The target is the omega subunit of DNA-directed RNA polymerase from Shewanella frigidimarina.

Target sequence: MARVTVEDAVNKIGNRFDMILVAARRARQIAVQGKEPMVDEMNDKPTVVALREIELGLVTSNTLDADERQTVREREAAEIAAVAAIAEGRVL

Starting nanobody, numbered sequentially along the chain: QVQLQESGGGLVQAGGSLRLSCAASGSDIGDYPVTWYRQAPGKQREWVATMNSEGETQYASSVEGRFTLSRDNAKNTVYLQMNSLKPEDTAVYYCNLQLNGRRYWGQGTQVTVSS

Modelled complex:
């Protein structure tokens, strides 16, 4: 007879909570940042679309972190350009 | 370092076929996910097809049954076979590769389907 331990139940609950957080991050990419979905949207809410992407292995914490690093690099490059332009026209 | 090059686009009559290629350089594509998108003039980019890391494929309803994804790891290339083409398939087609948690895009290849 198989037994389910308290530790097994906690790990399963924790994994589901982590999956929901990843889905929420991805849903914001789609809904707020205009990122392209990688599956058929089927008129589903962005969180449902994100869950399907996760189930297919298309989205992970690693892919989200990589996307965020790219966004940060693009913002930093724009800031450097803006600072350079201000320095040329600076009034003290 | 990783670069993608789409090719195989062109002008074709309705009902015809084209095979698009997405060739990678700078790293092996392995079993990494690949997604095709397309963008017609004046329209938003739309999802076309996805192959996940296990080789499972999904297609947009507008292309299912006509388009087929495949992969040749020896040539480091992913293919999109497009059959029974319609004027509505006219667009620039882009491939996207997810490698080590990063996404890489090609520059696109034009597909034009005349009636």
């Amino acid at each position: 007879m198989a037994r389910v331990t308290v530790e097994d139940a906690v790990n399963k609950i924790g994994n589901r909570f982590d999956m929901i957080l990843v889905a929420a991050r991805r849903a914001r990419q789609i809904a707020v940042q205009g990122k392209e979905p990688m599956v058929d949207e089927m008129n589903d809410k962005p969180t449902v679309v994100a869950l399907r992407e996760i189930e297919l292995g298309l989205v992970t914490s690693n892919t989200l972190d990589a996307d965020e690093r790219q966004t940060v690099r693009e913002r930093e490059a724009a800031e450097i350009a803006a600072v350079a332009a201000i320095a040329e026209g600076r009034v003290l | 370092q990783v670069q993608l090059q789409e090719s195989g686009g062109g002008l074709v009559q309705a009902g015809g076929s084209l095979r698009l290629s997405c060739a990678a350089s700078g790293s092996d594509i392995g079993d990494y996910p690949v997604t095709w998108y397309r963008q017609a003039p004046g329209k938003q980019r739309e999802w076309v097809a996805t192959m996940n890391s296990e080789g499972e494929t999904q297609y947009a309803s507008s292309v299912e049954g006509r388009f087929t994804l495949s992969r040749d790891n020896a040539k480091n290339t992913v293919y999109l076979q497009m059959n029974s083409l319609k004027p509505e398939d006219t667009a620039v087609y882009y491939c996207n590769l997810q490698l080590n948690g990063r996404r890489y895009w090609g520059q696109g290849t034009q597909v034009t389907v005349s009636s």

Every structure and binding outcome here is a computational prediction, and none comes from an assay.

## Round 1

Q: After the Q58W, G101A and R103M mutations, does predicted binding go down?

A: Yes, it goes down. In the parent sequence, Q58 in CDR2 rests on the target's L56. In CDR3, G101 grazes the target's T63 and A66, while R103 lies against its M38, near the like-charged R26. Methionine removes that charge, but the variant has no reliable pose to show which mutation hurts.

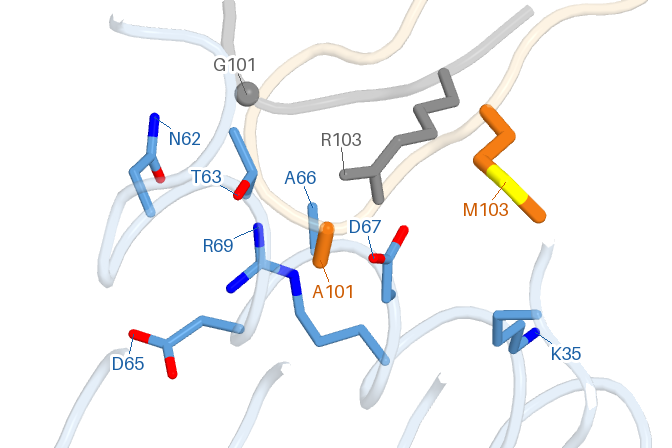
R103M and G101A on the parent's pose near the target's T63, A66 and D67, with old side chains gray, new ones orange and target residues blue. Each close-up shows one of several predicted models, with close polar atoms joined by dashes; the discussion ignores those that don't recur across predictions.

## Round 2

Q: Any predicted binding penalty from T50R, G101Y and R103F?

A: Yes, a penalty. T50 in CDR2 hydrogen-bonds to the backbone of the target's M38 and touches its L58. A long arginine may not fit there, and CDR3 has to accommodate new aromatic rings too. The model cannot place this variant with confidence.

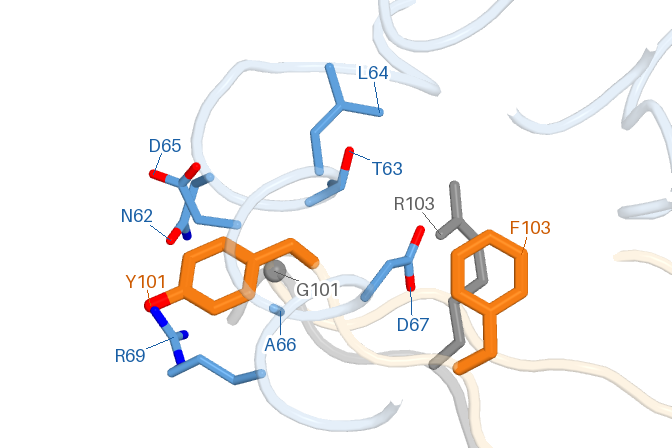
R103F and G101Y on the parent's pose, near the target's T63, A66 and D67.

## Round 3

Q: Could T35R, N100S and R103P cost the binder some of its grip?

A: Yes, the modelled grip loosens, and no clear pose emerges. T35 in CDR1 only brushes the target's M38, and N100 in CDR3 has no lasting partner. Proline gives up R103's contact with that methionine and may also constrain the loop.

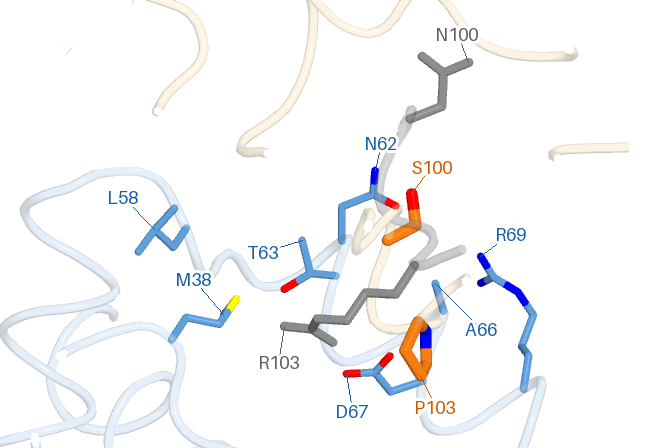
N100S and R103P on the parent's pose, with the target's M38, T63 and D67.

## Round 4

Q: How does a variant with T35V, N52E and N100H compare with the parent sequence?

A: It probably underperforms, and its placement is uncertain. The clearest contact at stake is the hydrogen bond from N52 in CDR2 to the backbone of the target's L56. Asparagine can donate a hydrogen bond and a charged glutamate cannot, which is one possible explanation.

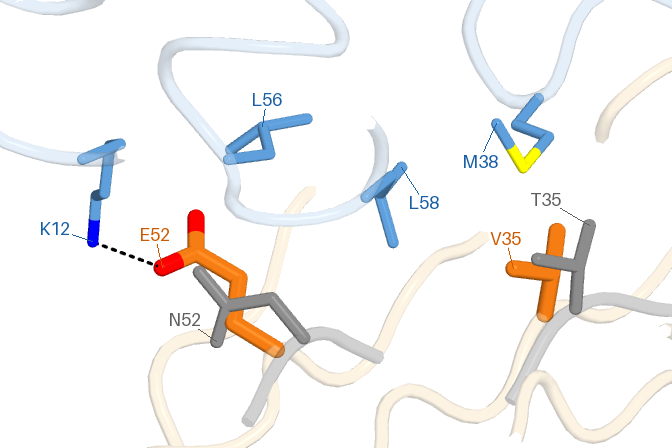
N52E and T35V, with the target's M38, L56 and L58.

## Round 5

Q: What would you anticipate for binding from P33K, T35D and R102V?

A: A predicted decline, with no dependable pose. Valine takes CDR3's R102 charge away from the target's R73, which looks helpful. But P33 in CDR1 sits on the target's L58 and T35 is beside its M38, and charges at both positions may suit these hydrophobic neighbours poorly.

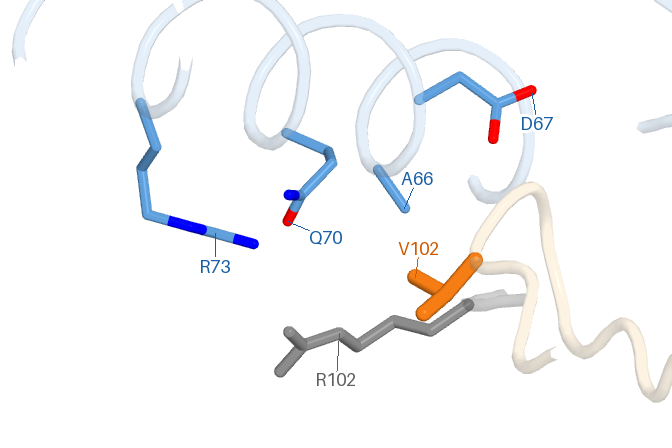
R102V on the parent's pose, near the target's D67, Q70 and R73.

## Round 6

Q: With T50W, Q58L and Q98A, does predicted binding drop?

A: Yes, it drops. T50 and CDR3's Q98 hydrogen-bond to the target backbone at M38 and L58, respectively, and both polar groups are replaced. Leucine at binder position 58 could in principle suit the target's L56, but the model finds no convincing arrangement.

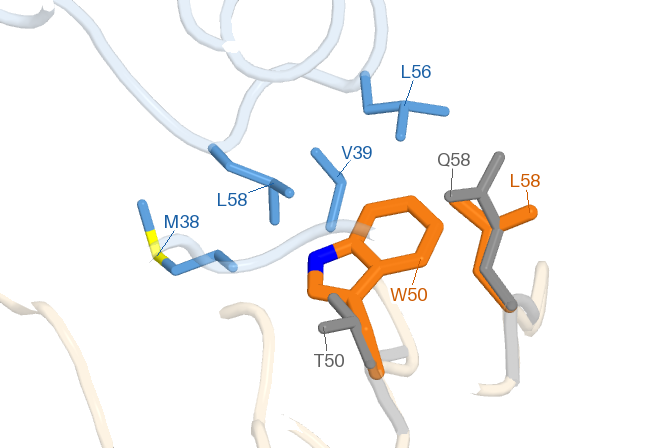
T50W and Q58L on the parent's pose, with the target's M38, L56 and L58.

## Round 7

Q: Is binding expected to fall after T50W, N52Y and N100S?

A: Yes, it falls, and the pose is unresolved. N100 has little contact to lose, but T50 and N52 both bond to the target's backbone. Large rings probably cannot reproduce the close approach of those short polar side chains.

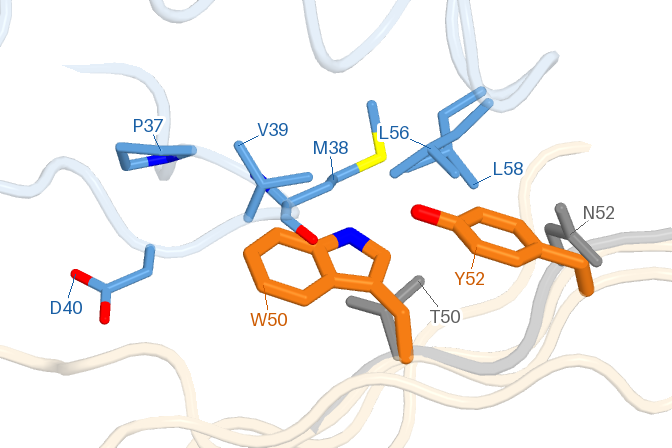
N52Y and T50W on the parent's pose, near the target's M38, L56 and L58.

## Round 8

Q: Do T50E, N52A and E56Y carry a predicted penalty?

A: Yes, they do. The same CDR2 hydrogen bonds are at risk, this time from a charged residue and a very small one, so bulk may not be the only issue. The binder's E56 just skims the target's L56, and without a trustworthy pose the tyrosine's role is unknown.

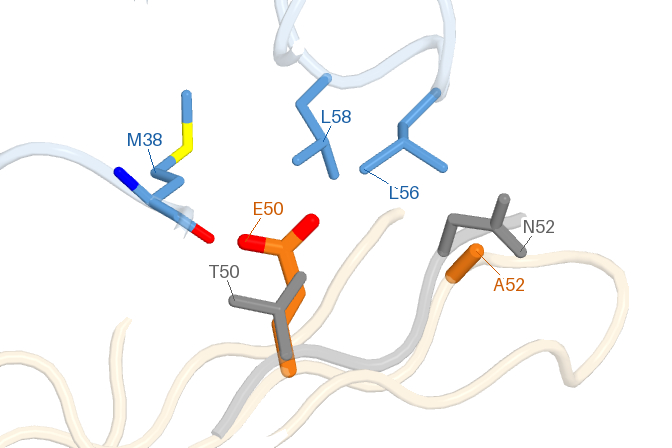
T50E and N52A on the parent's pose, with the target's M38, L56 and L58.

## Round 9

Q: Could T35M and G101S weaken the binder's hold?

A: No, the predicted hold tightens. Where T35 hardly reaches the target's M38, the longer, flexible methionine packs against it. Serine turns G101's glancing contact with the target's T63 and A66 into firmer contact with N62 and T63. Either could explain the gain, and both enter the parent sequence.

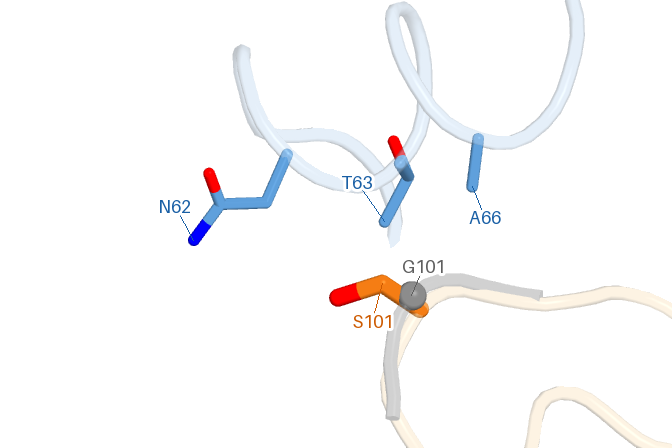
G101S beside the target's N62, T63 and A66.

## Round 10

Q: How do Q58F, L99V and R103D measure up against the new parent sequence?

A: They probably underperform by a wide margin. R103 now forms a salt bridge with the target's D67, which aspartate cannot keep. Q58 lightly touches the target's V39, D40 and L56, and L99 in CDR3 has no stable contact. No firm pose is available to separate the effects.

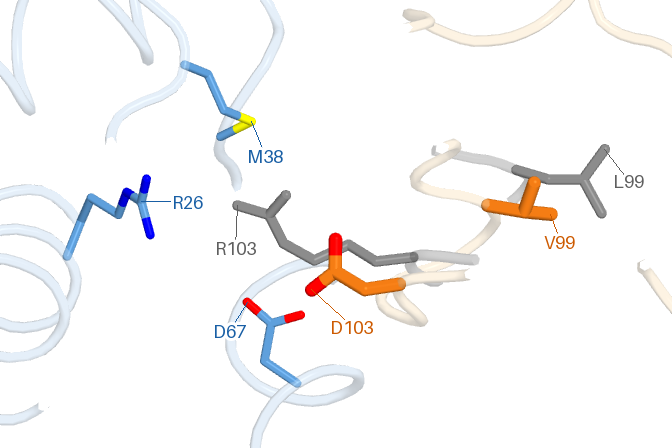
R103D and L99V on the parent's pose, with the target's R26, M38 and D67.

## Round 11

Q: If you tried M35T, E56R and S101G, what would you expect?

A: Essentially no change in predicted binding. The reversions give up round 9's packing on the target's M38, N62 and T63. Meanwhile, R56 forms a salt bridge with the target's E55, and framework residues Y37 and W105 gain contact with its P37 and E36. Gains and losses may cancel, and the parent sequence stays.

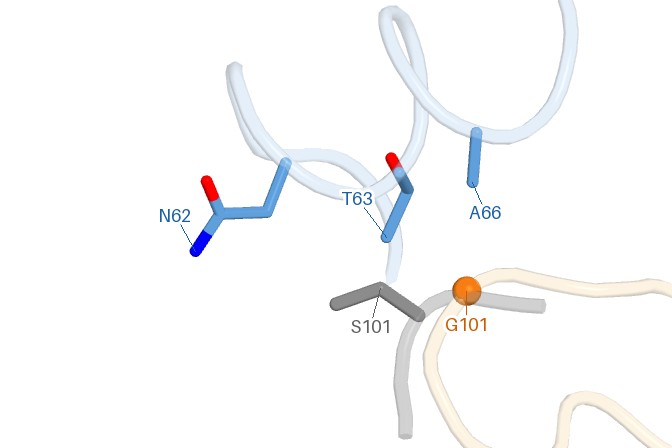
S101G beside the target's N62, T63 and A66.

## Round 12

Q: Judge the variant with Q58F and R103D: does modelled binding drop?

A: Yes, it drops, again without a settled pose. This is round 10 minus L99V, so valine is not needed for a loss. The cause could be the ring replacing Q58 near the target's L56, the loss of R103's bridge to its D67, or both.

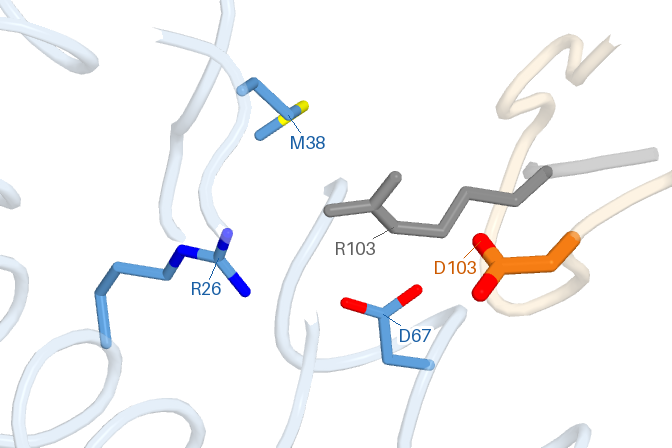
R103D on the parent's pose, with the target's R26, M38 and D67.

## Round 13

Q: Does predicted binding go down after T50P, Q58P and R102H?

A: Yes, steeply, and the model cannot position the binder reliably. Histidine should ease R102's repulsion from the target's R73. However, proline removes the T50 hydroxyl that bonds to the target's M38 backbone, and the pair of prolines may distort the strands around CDR2.

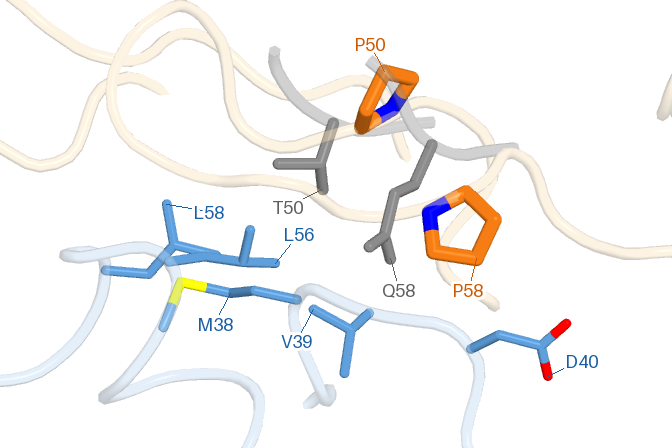
T50P and Q58P on the parent's pose, near the target's M38, D40 and L56.

## Round 14

Q: Is there a predicted price for P33F, N52F and R102W?

A: Yes, a large one. Rings replace the compact P33 on the target's L58, the N52 amide bonded to its L56 backbone, and R102 near its R73. Crowding and a lost hydrogen bond are plausible causes, though no well-defined pose confirms them.

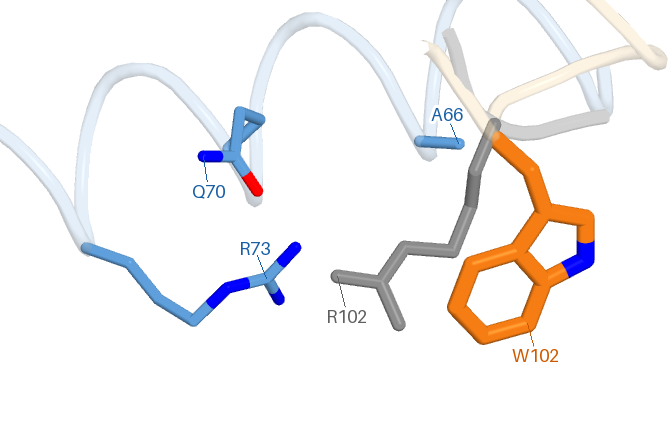
R102W on the parent's pose, near the target's A66, Q70 and R73.

## Round 15

Q: Might P33E, Q98H and R102Y cost the binder grip?

A: Yes, the modelled grip loosens sharply, leaving the pose in doubt. P33 and Q98 both engage the target's L58, through packing and a backbone hydrogen bond. Glutamate and histidine may disrupt that, outweighing any relief from removing R102's charge.

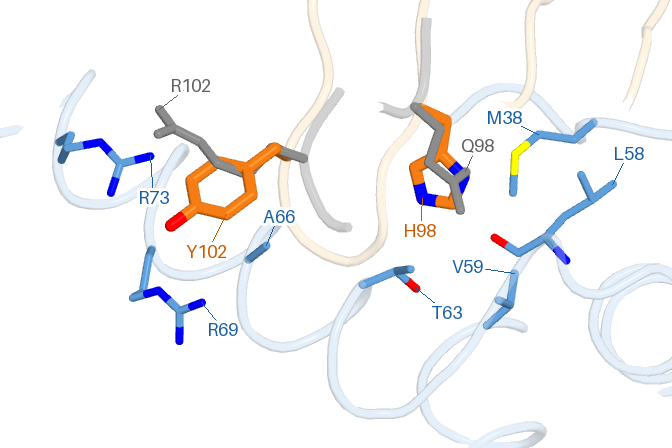
R102Y and Q98H on the parent's pose, with the target's L58, R69 and R73.

## Round 16

Q: How do M35T, R102A and R103D compare with the parent sequence?

A: They probably outperform it by a wide margin. The pose shifts, and D103 packs and forms a salt bridge with the target's K35, replacing arginine's contacts with M38 and D67. The like-charge pairings with the target's R26 and R73 disappear, and A102 has no steady partner.

T35 again only brushes the target's M38, but P33 now packs there. Q98 trades its bond to the target's L58 for one to R26, Q58 settles onto its L56, and S101 leaves its N62 and T63. Better charge matching is a plausible explanation, although R103D lost in rounds 10 and 12 alongside Q58F, so context matters. All three mutations carry forward.

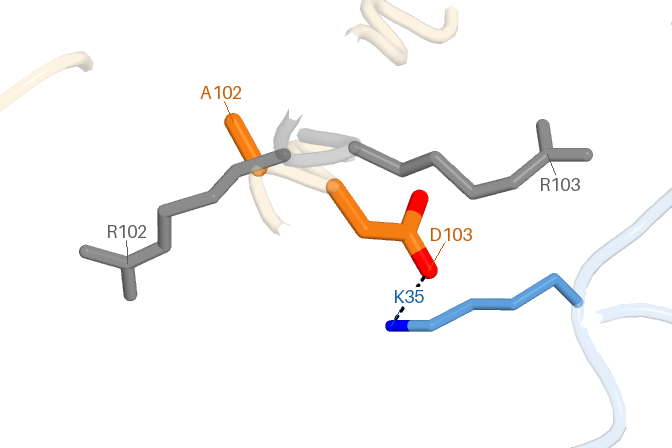
R103D and R102A with the target's K35, the earlier binder overlaid on the new pose.

## Round 17

Q: What outcome would you anticipate from T35M, Q58F and Q98N?

A: A large predicted decline, with no credible pose. Q98 now hydrogen-bonds to the target's R26 and E36 backbone and touches its M38, and the shorter asparagine may not reach as far. Methionine, part of round 9's gain, returns beside the target's M38 in a changed setting. Q58F, next to the target's L56, is a recurring suspect but is never tested alone.

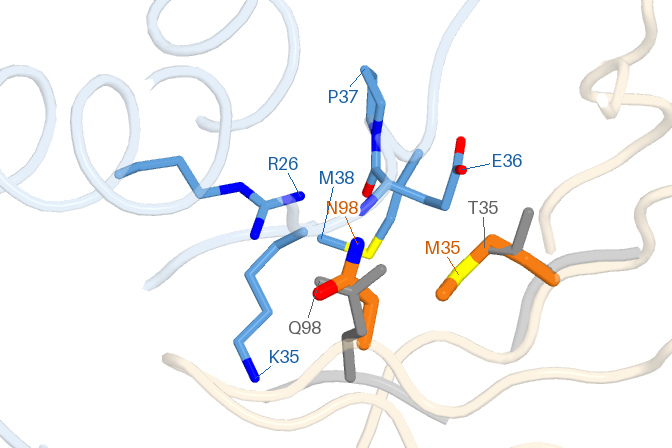
Q98N and T35M on the parent's pose, with the target's R26, E36 and M38.

## Round 18

Q: With Q98N, L99V and A102R, does predicted binding drop?

A: No, it climbs. The pose shifts again, and where A102 had no partner, arginine lies along a target helix. It forms salt bridges with D67 and E74, hydrogen-bonds to T71 and the D67 backbone, and packs on Q70. The residue that once sat by a like charge now finds acidic partners.

N98 keeps contact with the target's M38 but loses glutamine's hydrogen bonds, and V99 makes no steady contact. N100 swaps the target's Q29 for A66, S101 picks up its K35 and D67, and D103 loses the K35 bridge. Arginine looks like the main contributor, though it is not isolated. All three mutations are kept.

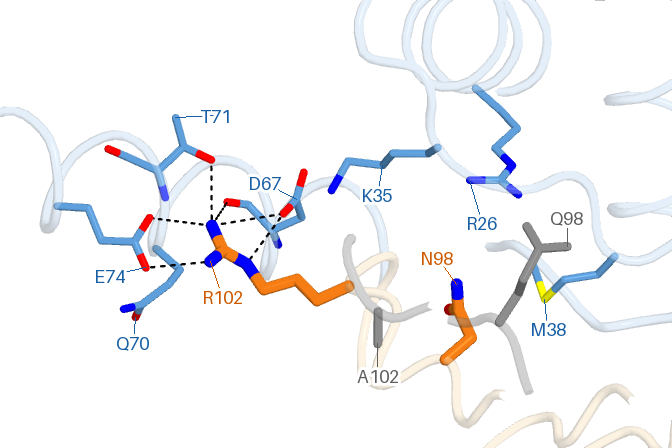
A102R and Q98N, with the target's M38, D67, Q70, T71 and E74.

## What this target wants

The best design overall comes from round 18: QVQLQESGGGLVQAGGSLRLSCAASGSDIGDYPVTWYRQAPGKQREWVATMNSEGETQYASSVEGRFTLSRDNAKNTVYLQMNSLKPEDTAVYYCNLNVNSRDYWGQGTQVTVSS

It differs from the start by Q98N, L99V, G101S and R103D. Its predicted binding is far better, and its modelled interface is moderately confident.

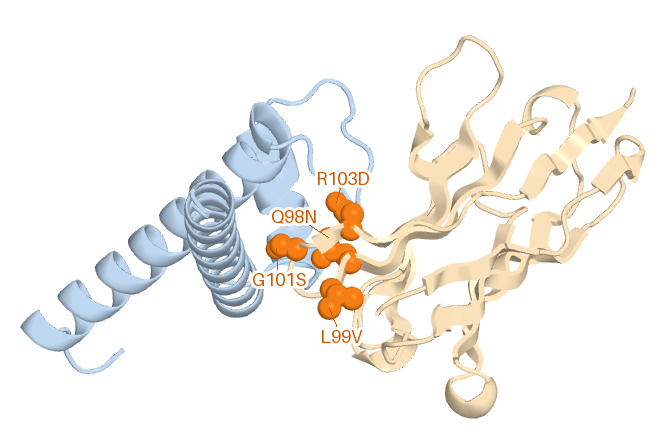
The final complex, with the target pale blue, the binder pale orange and side chains that differ from the start as orange spheres.

The predictions favor keeping the framework's hold on the target's E36 to D40 loop. That means aromatic Y37, W47 and W105 for packing, and positively charged R45 opposite the target's E36. They also favor a compact P33 against the target's M38 and L58, short polar T50 and N52 for backbone hydrogen bonds, and Q58 against its L56.

In CDR3, the favored combination has small polar residues at 98, 100 and 101, an arginine at 102 reaching the target's D67 and E74, and an aspartate at 103 bonding to its E36 backbone. The value of these charges appears to depend on the pose and on neighbouring residues.

The predictions argue against rings, charges or prolines in place of binder residues 33, 50, 52 and 58. Every variant altering one of these fares worse, although each also carries other mutations, so the blame cannot be pinned on any single change.